Student: How does a minibinder grip a site that mixes greasy helix side chains with polar, charged loops? That is the problem posed by the Clostridium spore protease YyaC.

The target is: MFANYIKSKFLKISKRKSYKCKYSIKDSYTKIIDFFRFNHINTDIVIVCIGTNRTDTVDCLGPFVGSILREDKNFNIPVYGSMINPINAINLKTQMNTIKDKHPSETIIAIDAALSDKSKIGMIDIKRGAIKPGKGAGIDLLEVGDISIKAFVAPVNIDVMKYGSDLSFISEMAYAIAKGLKESFDENNKIL

The starting binder is: SRRKKLKKKFEKALKRARKEYDKNGGGNPKASPEYEEALKELFKAFRKLFEMDDESRKRRKKRR

Predicted structure:
């Protein structure tokens, strides 16, 4: 049921403040690369992946991306939030204070799962601006990051902890995000 | 095929990770050593599977 409901083969990327388009998974990481090509970052970068480390929930999208990036020995950008060490609603404030103290001048790219209308499920929204985590986890006003990547993983008005996870779908979205970031900031493939 | 073998390894590692998560009560935010090991195997299998797809695309592009 969950897999049949989710259009996992289509991802959309916003390359300006906020817009949507549908692309194949193959094209989605290319659009992430294009975003950073048109939106130069003049500082060093830190990536913050937000979510739970539960493999049975769509809320593991962020930590899944973080784990992909941290396992790549050739990816040298600092990454916080992984399936082993998640950044979630419980520790978000403390972790962000530590990260900002350690990286006071770096641009923060924040990655989080989001809920949406059914028509947006499978889309990725990348833009300048912070993520405002809107879950009922008690950190409604904490803004995170200077650039945000939202992956739309499930419909609104569900309990994400009880909404069944198609990890194949989540892994494909996480792959598209991770590949786009690797190719945007990999020193061997950097666009000058 | 190599991709089919890698996909089977990924699916097996996923099943193992879910099993280890369930042993920890399903809601425990702290990973057990067994869950951490299962996650590491899951991401190794995931990387091999997706790196295989990237390698195949690169070979086809070069053989053009």
């Amino acid at each position: 049921m969950f897999a049949n409901y989710i259009k996992s083969k289509f991802l959309k990327i916003s390359k300006r403040k906020s817009y949507k388009c549908k692309y194949s998974i193959k094209d989605s990481y290319t659009k992430i690369i294009d975003f950073f090509r048109f939106n130069h970052i003049n500082t060093d970068i830190v990536i913050v992946c937000i979510g739970t480390n539960r493999t049975d929930t769509v809320d593991c999208l962020g930590p899944f991306v973080g784990s992909i990036l941290r396992e790549d020995k050739n990816f040298n950008i600092p990454v916080y939030g992984s399936m082993i060490n998640p950044i979630n609603a419980i520790n978000l404030k403390t972790q962000m204070n530590t990260i900002k103290d350690k990286h006071p001048s770096e641009t923060i790219i924040a990655i989080d799962a989001a809920l949406s209308d059914k028509s947006k499920i499978g889309m990725i929204d990348i833009k300048r601006g912070a993520i405002k985590p809107g879950k009922g986890a008690g950190i409604d006003l904490l803004e995170v990051g200077d650039i945000s990547i939202k992956a739309f993983v499930a419909p609104v008005n569900i309990d994400v902890m009880k909404y069944g996870s198609d990890l194949s779908f989540i892994s494909e979205m996480a792959y598209a995000i991770a590949k786009g970031l690797k190719e945007s900031f990999d020193e061997n493939n950097k666009i000058l | 095929s190599r991709r089919k073998k890698l996909k089977k390894k990924f699916e097996k590692a996923l099943k193992r990770a879910r099993k280890e998560y369930d042993k920890n009560g399903g809601g425990n935010p702290k990973a057990s050593p067994e869950y951490e090991e299962a996650l590491k195997e899951l991401f190794k299998a995931f990387r091999k599977l997706f790196e295989m797809d990237d390698e195949s695309r690169k070979r086809r592009k070069k053989r053009r």

Tutor: It has to bury the greasy surface while leaving polar groups with partners or access to water, here using two helices joined by a loop. All structures and binding outcomes we discuss are computed, not measured. Swapped residues are always the binder's, and the partners they touch are the target's. Each design faces the incumbent, the best so far.

Student: Take Gly26 to Arg, Tyr35 to Asp and Glu36 to Lys. Gly26, in the loop, has no steady partner. On helix 2, Tyr35 hydrogen-bonds to Asn53's backbone and Glu36 rests on Ile84. Is this likely to strengthen binding?

Tutor: No, it probably weakens it. No reliable bound structure emerges, so reasons are guesses, but Asp may be too short to reach Asn53.

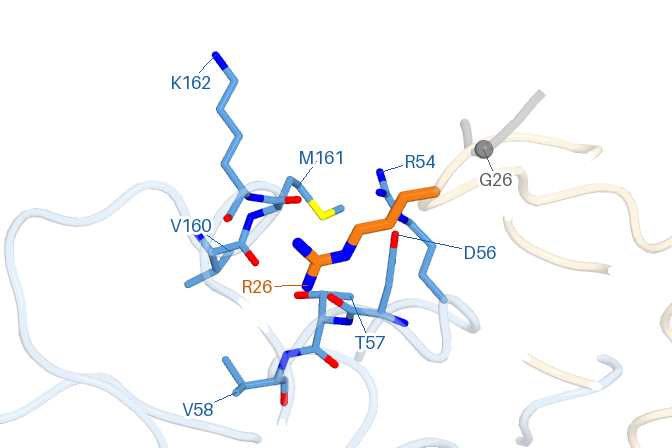
Gly26 to Arg, overlaid on the incumbent's pose near Arg54 and Asp56, with the old residue gray, the new orange and target residues blue. Each close-up shows one of several predicted models, with close polar atoms joined by dashes; the discussion ignores those that don't recur across predictions.

Student: Besides Glu36 on Ile84, helix 2 sets Phe43 against Phe64, Ser67, Ile68, Glu71 and Met83, while Asp54 bonds with Tyr175 and Lys179. Following Glu36 to Thr, Phe43 to Met and Asp54 to Ile, how does binding compare?

Tutor: It is predicted to be worse, with the placement uncertain. Flexible Met may fill that patch less well than a ring.

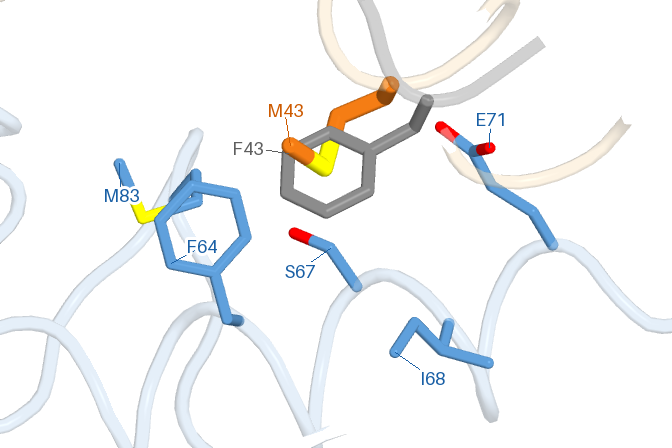
Phe43 to Met beside Phe64, Ile68 and Met83.

Student: On that helix, Lys40 has no steady partner, Phe46 nestles among Phe64, Ile68, Ser171 and Tyr175, and Phe50 leans on Tyr175. What would you anticipate from Lys40 to Asn, Phe46 to Tyr and Phe50 to Gly?

Tutor: A predicted decline, without a clear docking position. Burying a hydroxyl can be costly, and Gly may loosen the helix.

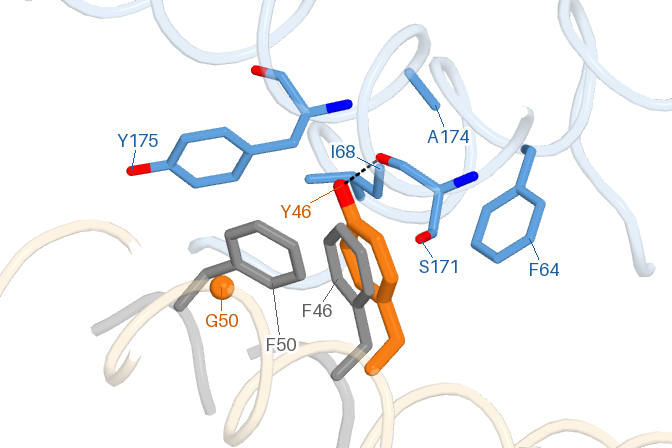
Phe46 to Tyr and Phe50 to Gly near Phe64 and Tyr175.

Student: Tyr21, on helix 1, lies against Arg54 and hydrogen-bonds to it. Phe43 covers the Phe64 patch, and Arg57, on helix 2, grazes Tyr29 and Tyr175. Are Tyr21 to Ser, Phe43 to Val and Arg57 to Glu harmful or helpful?

Tutor: Harmful, the prediction suggests. The contacts are unresolved, but shrinking both aromatics plausibly sacrifices packing.

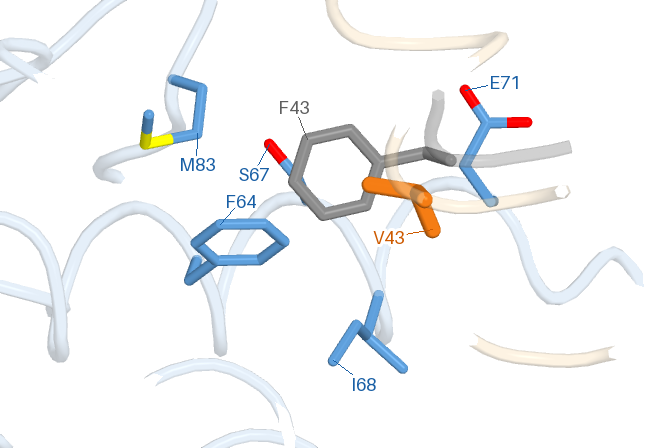
Phe43 to Val facing Phe64, Ile68 and Met83.

Student: Suppose we take Leu14 to Val, Tyr35 to Ile and Phe50 to Tyr. Leu14, on helix 1, touches Leu167, while the others meet Asn53 and Tyr175 respectively. An upgrade?

Tutor: No, a computed downgrade, with no dependable pose. Ile cannot supply Tyr35's hydrogen bond, which may contribute.

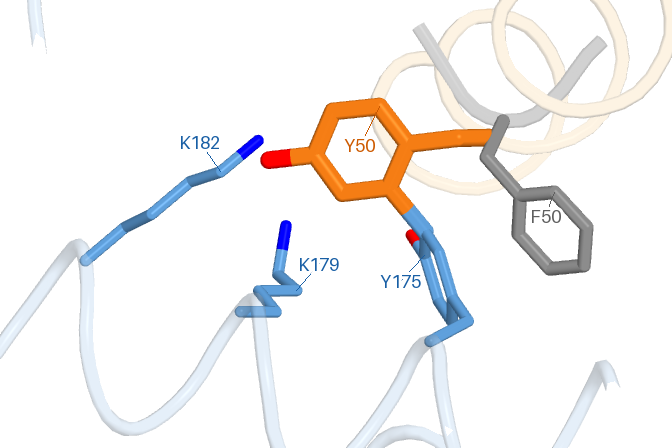
Phe50 to Tyr near Tyr175 and Lys179.

Student: Are Tyr35 to Leu and Phe46 to Lys, changing the contacts with Asn53 and the Phe64 patch, likely to strengthen binding?

Tutor: No, they probably weaken it greatly. The binder finds no convincing placement, perhaps because a charge lands on greasy surface as a hydrogen bond disappears.

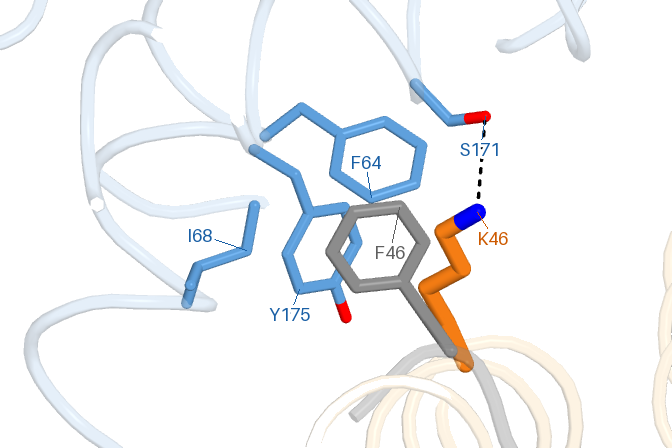
Phe46 to Lys among Phe64, Ile68 and Tyr175.

Student: Gly27, in the loop, brushes Arg54, Lys40 is free, and Phe50 meets Tyr175. After Gly27 to Ala, Lys40 to Phe and Phe50 to Tyr, how does the design compare?

Tutor: It is expected to bind worse. Without a trustworthy structure, the cause stays open.

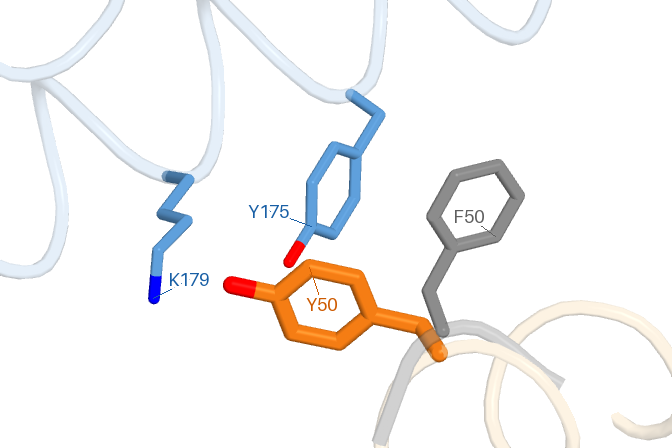
Phe50 to Tyr, overlaid on the incumbent's pose beside Tyr175 and Lys179.

Student: What would you expect from Phe46 to Ile and Phe50 to Ile? Both rings touch Tyr175, and Phe46 also reaches Phe64, Ile68 and Ser171.

Tutor: A decline in predicted binding, and an uncertain pose. Shorter, branched Ile may not span the surface Phe46 covers.

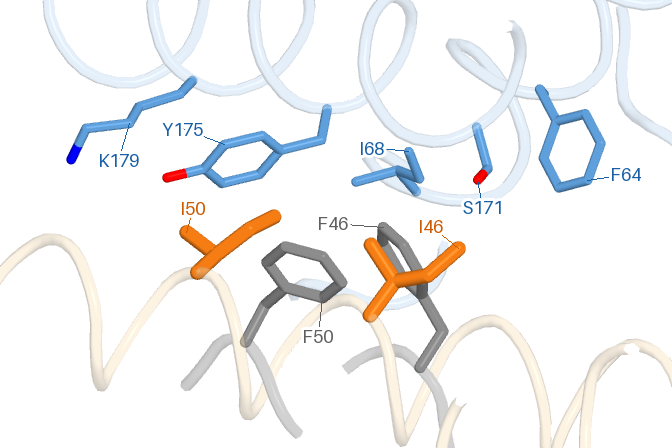
Phe46 to Ile and Phe50 to Ile near Ile68 and Tyr175.

Student: Do Tyr21 to Phe, Gly27 to Pro and Phe46 to Tyr help or harm? The first two sit by Arg54, the third on the Phe64 patch.

Tutor: They apparently harm modelled binding, leaving no clear interface. Removing a bonding hydroxyl, burying another or stiffening the loop could each be responsible.

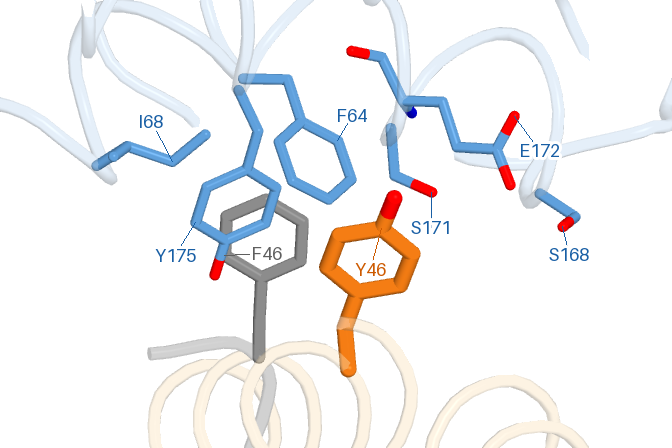
Phe46 to Tyr beside Phe64, Ser171 and Tyr175.

Student: Leu14 touches Leu167, Arg18 on the same helix touches Asp56, and Leu39 on helix 2 touches Met83. Would Leu14 to Gln, Arg18 to Pro and Leu39 to Thr be an upgrade?

Tutor: No, a predicted downgrade, with contacts undetermined. Pro may disrupt helix 1, and Thr offers Met83 less nonpolar surface.

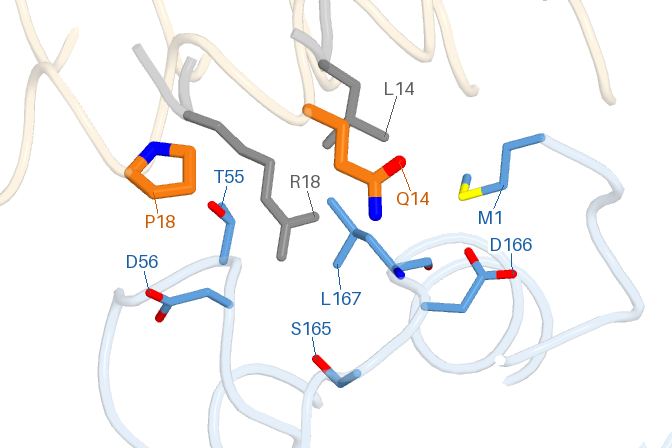
Leu14 to Gln and Arg18 to Pro near Asp56 and Leu167.

Student: Are Arg18 to His, Tyr35 to Ser and Phe50 to Ile likely to tighten binding? The old partners are Asp56, Asn53 and Tyr175, respectively.

Tutor: No, they probably loosen it. No pose is convincing, though Ser may fall short of Asn53. The starting design remains the incumbent.

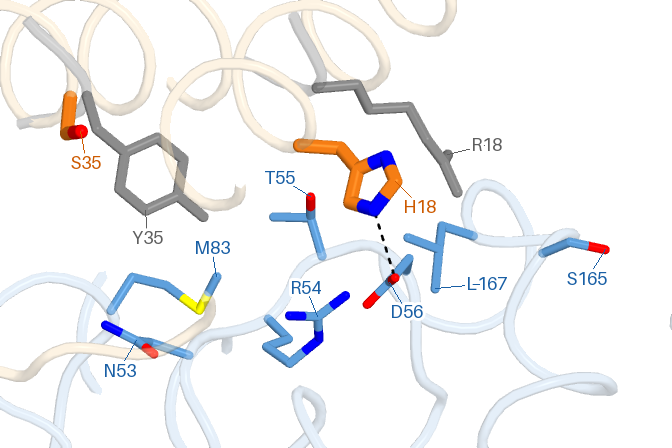
Arg18 to His and Tyr35 to Ser near Asn53 and Asp56.

Student: Gly26 lacks a partner, Phe46 covers the Phe64 patch, and Arg57 skims Tyr29 and Tyr175. How does binding compare following Gly26 to Ser, Phe46 to Ile and Arg57 to Glu?

Tutor: It is computed to be worse, with no settled placement. Losing the ring at 46 is again a suspect, though not isolated.

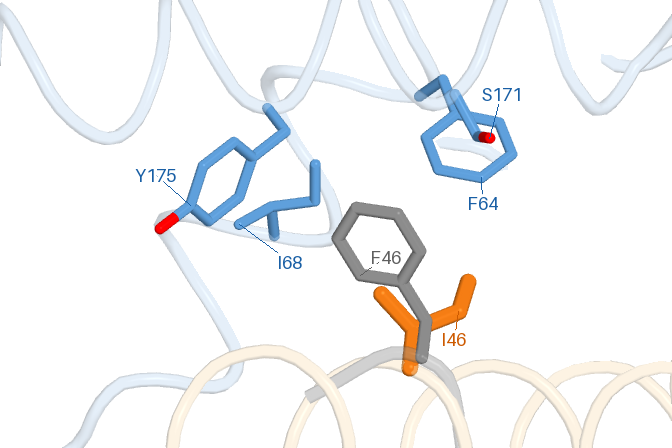
Phe46 to Ile, overlaid on the incumbent's pose by Phe64 and Ile68.

Student: What do you anticipate from Leu14 to Ile and Gly27 to Ser, where Leu14 rests on Leu167 and Gly27 brushes Arg54?

Tutor: A predicted improvement, so both swaps enter the incumbent. Ile14 still meets Leu167, and Ser27 has no lasting partner. These contacts don't explain the gain.

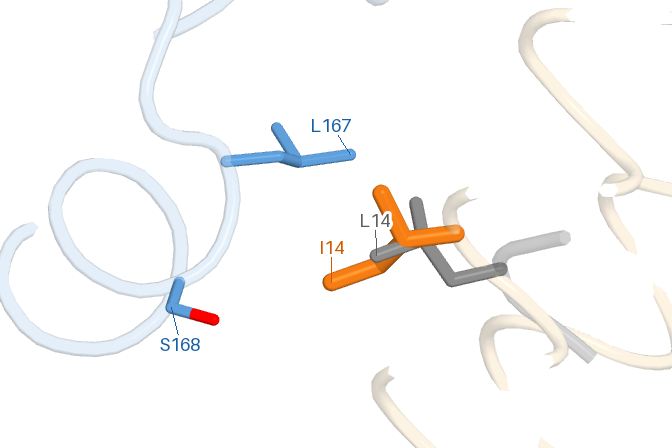
Leu14 to Ile beside Leu167 and Ser168.

Student: Asp22, on helix 1, sits near the like-charged Asp56, Glu36 rests on Ile84, and Lys61, late in helix 2, is free. Are Asp22 to Gln, Glu36 to Asp and Lys61 to Asn harmful or helpful?

Tutor: Very harmful, by prediction, so the incumbent stays. Gln22 and Asn61 have no steady partners, and Asp36 hardly reaches Ile84. Binder Ile14 gains contact with Ser168, while binder Asp54 loses its salt bridge to Lys179. The shorter side chain at 36 may cost packing, outweighing any relief from repulsion.

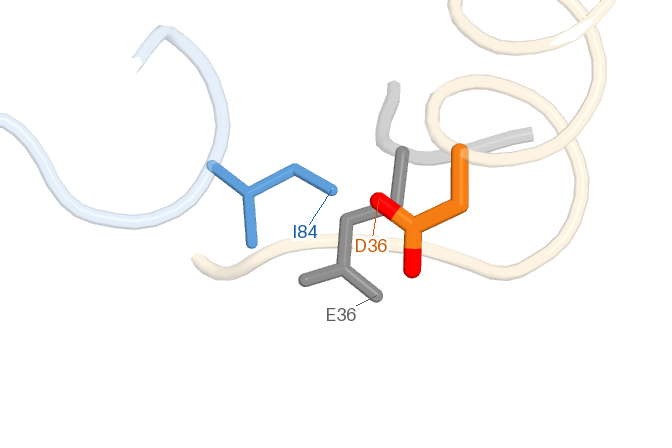
Glu36 to Asp beside Ile84.

Student: In this incumbent, Arg18 grazes Thr55 and Ser165. Phe50 contacts Glu172 and Tyr175, its backbone hydrogen-bonding to the latter, and Asp54 bonds with Tyr175 and Lys179. Would Arg18 to Gln, Phe50 to Ile and Asp54 to Arg be an upgrade?

Tutor: Yes, a predicted upgrade, and all three carry forward. Gln18 hydrogen-bonds to Thr55 and Asp56, including Asp56's backbone. Ile50 keeps touching Tyr175, which the binder's new Arg54 only skims. Binder Tyr21, Pro29 and Ala31 gain packing against Asn53, Asn91 and Ile84, respectively. An amide both donates and accepts hydrogen bonds, which may suit this polar target loop enough to offset the lost salt bridge.

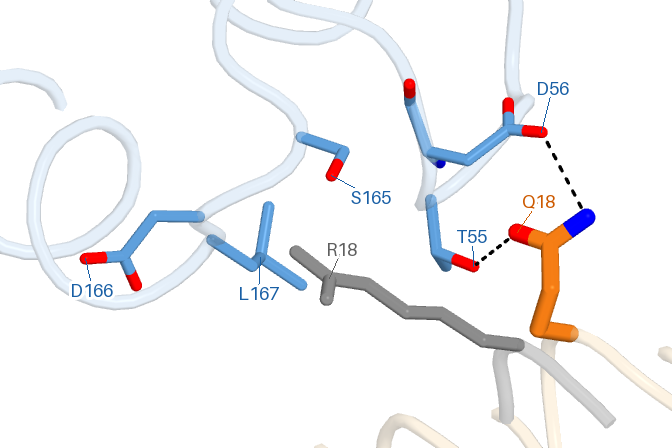
Arg18 to Gln beside Thr55 and Asp56.

Student: Lys7, on helix 1, brushes Ser168, Ile14 meets Leu167, and Pro29, in the loop, rests on Asn91. Are Lys7 to Asp, Ile14 to Ala and Pro29 to Asp likely to strengthen binding?

Tutor: Yes, likely, and this becomes the incumbent. Asp7 has no steady partner, Asp29 lightly touches Ile84, Pro86 and Asn91, and Ala14's backbone hydrogen-bonds to Thr55. Binder Leu42 trades Phe64 for Leu167. Small Ala may let helix 1 settle closer, though the swaps share the credit.

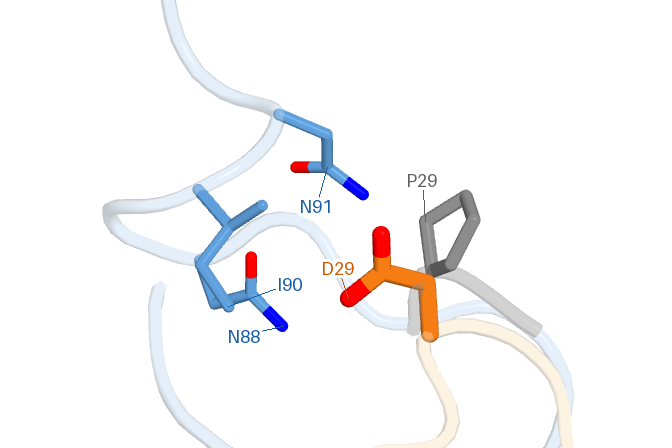
Pro29 to Asp near Asn88, Ile90 and Asn91.

Student: With Asp7 free, Asp29 grazing the Ile84 region and Phe46 against Phe64, Ile68, Ser171 and Tyr175, how does binding compare after Asp7 to Lys, Asp29 to Pro and Phe46 to Ile?

Tutor: It is predicted to be far worse. The pose shifts, Lys7 and Pro29 lack steady partners, and Ile46 loses Ile68. Binder Arg3 loses its salt bridge to Glu172, and binder Ala31 its backbone bond to Ile84, although binder Leu39 gains Ile84 and binder Arg57 leaves the like-charged Lys179. Since the other swaps restore previously tolerated residues, losing the ring seems the likeliest cause.

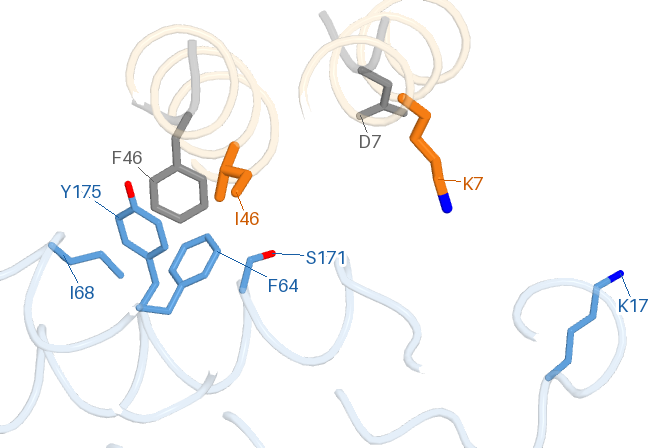
Phe46 to Ile and Asp7 to Lys, with target Lys17, Phe64, Ile68 and Tyr175.

Student: Which design is best overall?

Tutor: The one carrying Asp7, Ala14, Gln18, Ser27, Asp29, Ile50 and Arg54. It is predicted to bind far better than the start, with a confidently modelled interface.

Its sequence is: SRRKKLDKKFEKAAKRAQKEYDKNGGSNDKASPEYEEALKELFKAFRKLIEMDRESRKRRKKRR

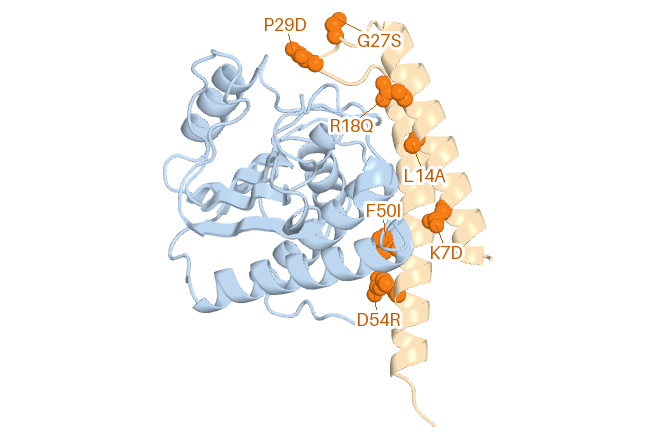
The final complex, with the target pale blue, the binder pale orange and side chains that differ from the start as orange spheres.

Student: So what does this target want from a binder?

Tutor: The predictions favor a nonpolar centre: binder Phe43 and Phe46 over the target's Phe64 patch, flanked by Leu39 on Met83, Leu42 on Leu167 and Ile50 on Tyr175. At the target's polar loop, they favor small Ala14, an amide at 18 for Thr55 and Asp56, Tyr21 for packing and Tyr35 for a hydrogen bond to Asn53's backbone. Binder Ala31 and the long Glu36 hold Ile84, while binder Arg3 and Arg47 pair with Glu172 and Glu71.

Positions 50 and 54 can do without their original ring and acid. Every design replacing Tyr21, Tyr35, Glu36, Phe43 or Phe46 fares worse, though always alongside other swaps. With that caveat, the predictions favor keeping those residues, avoiding proline within helix 1, and above all keeping charged, hydroxyl-bearing or shorter side chains out of position 46.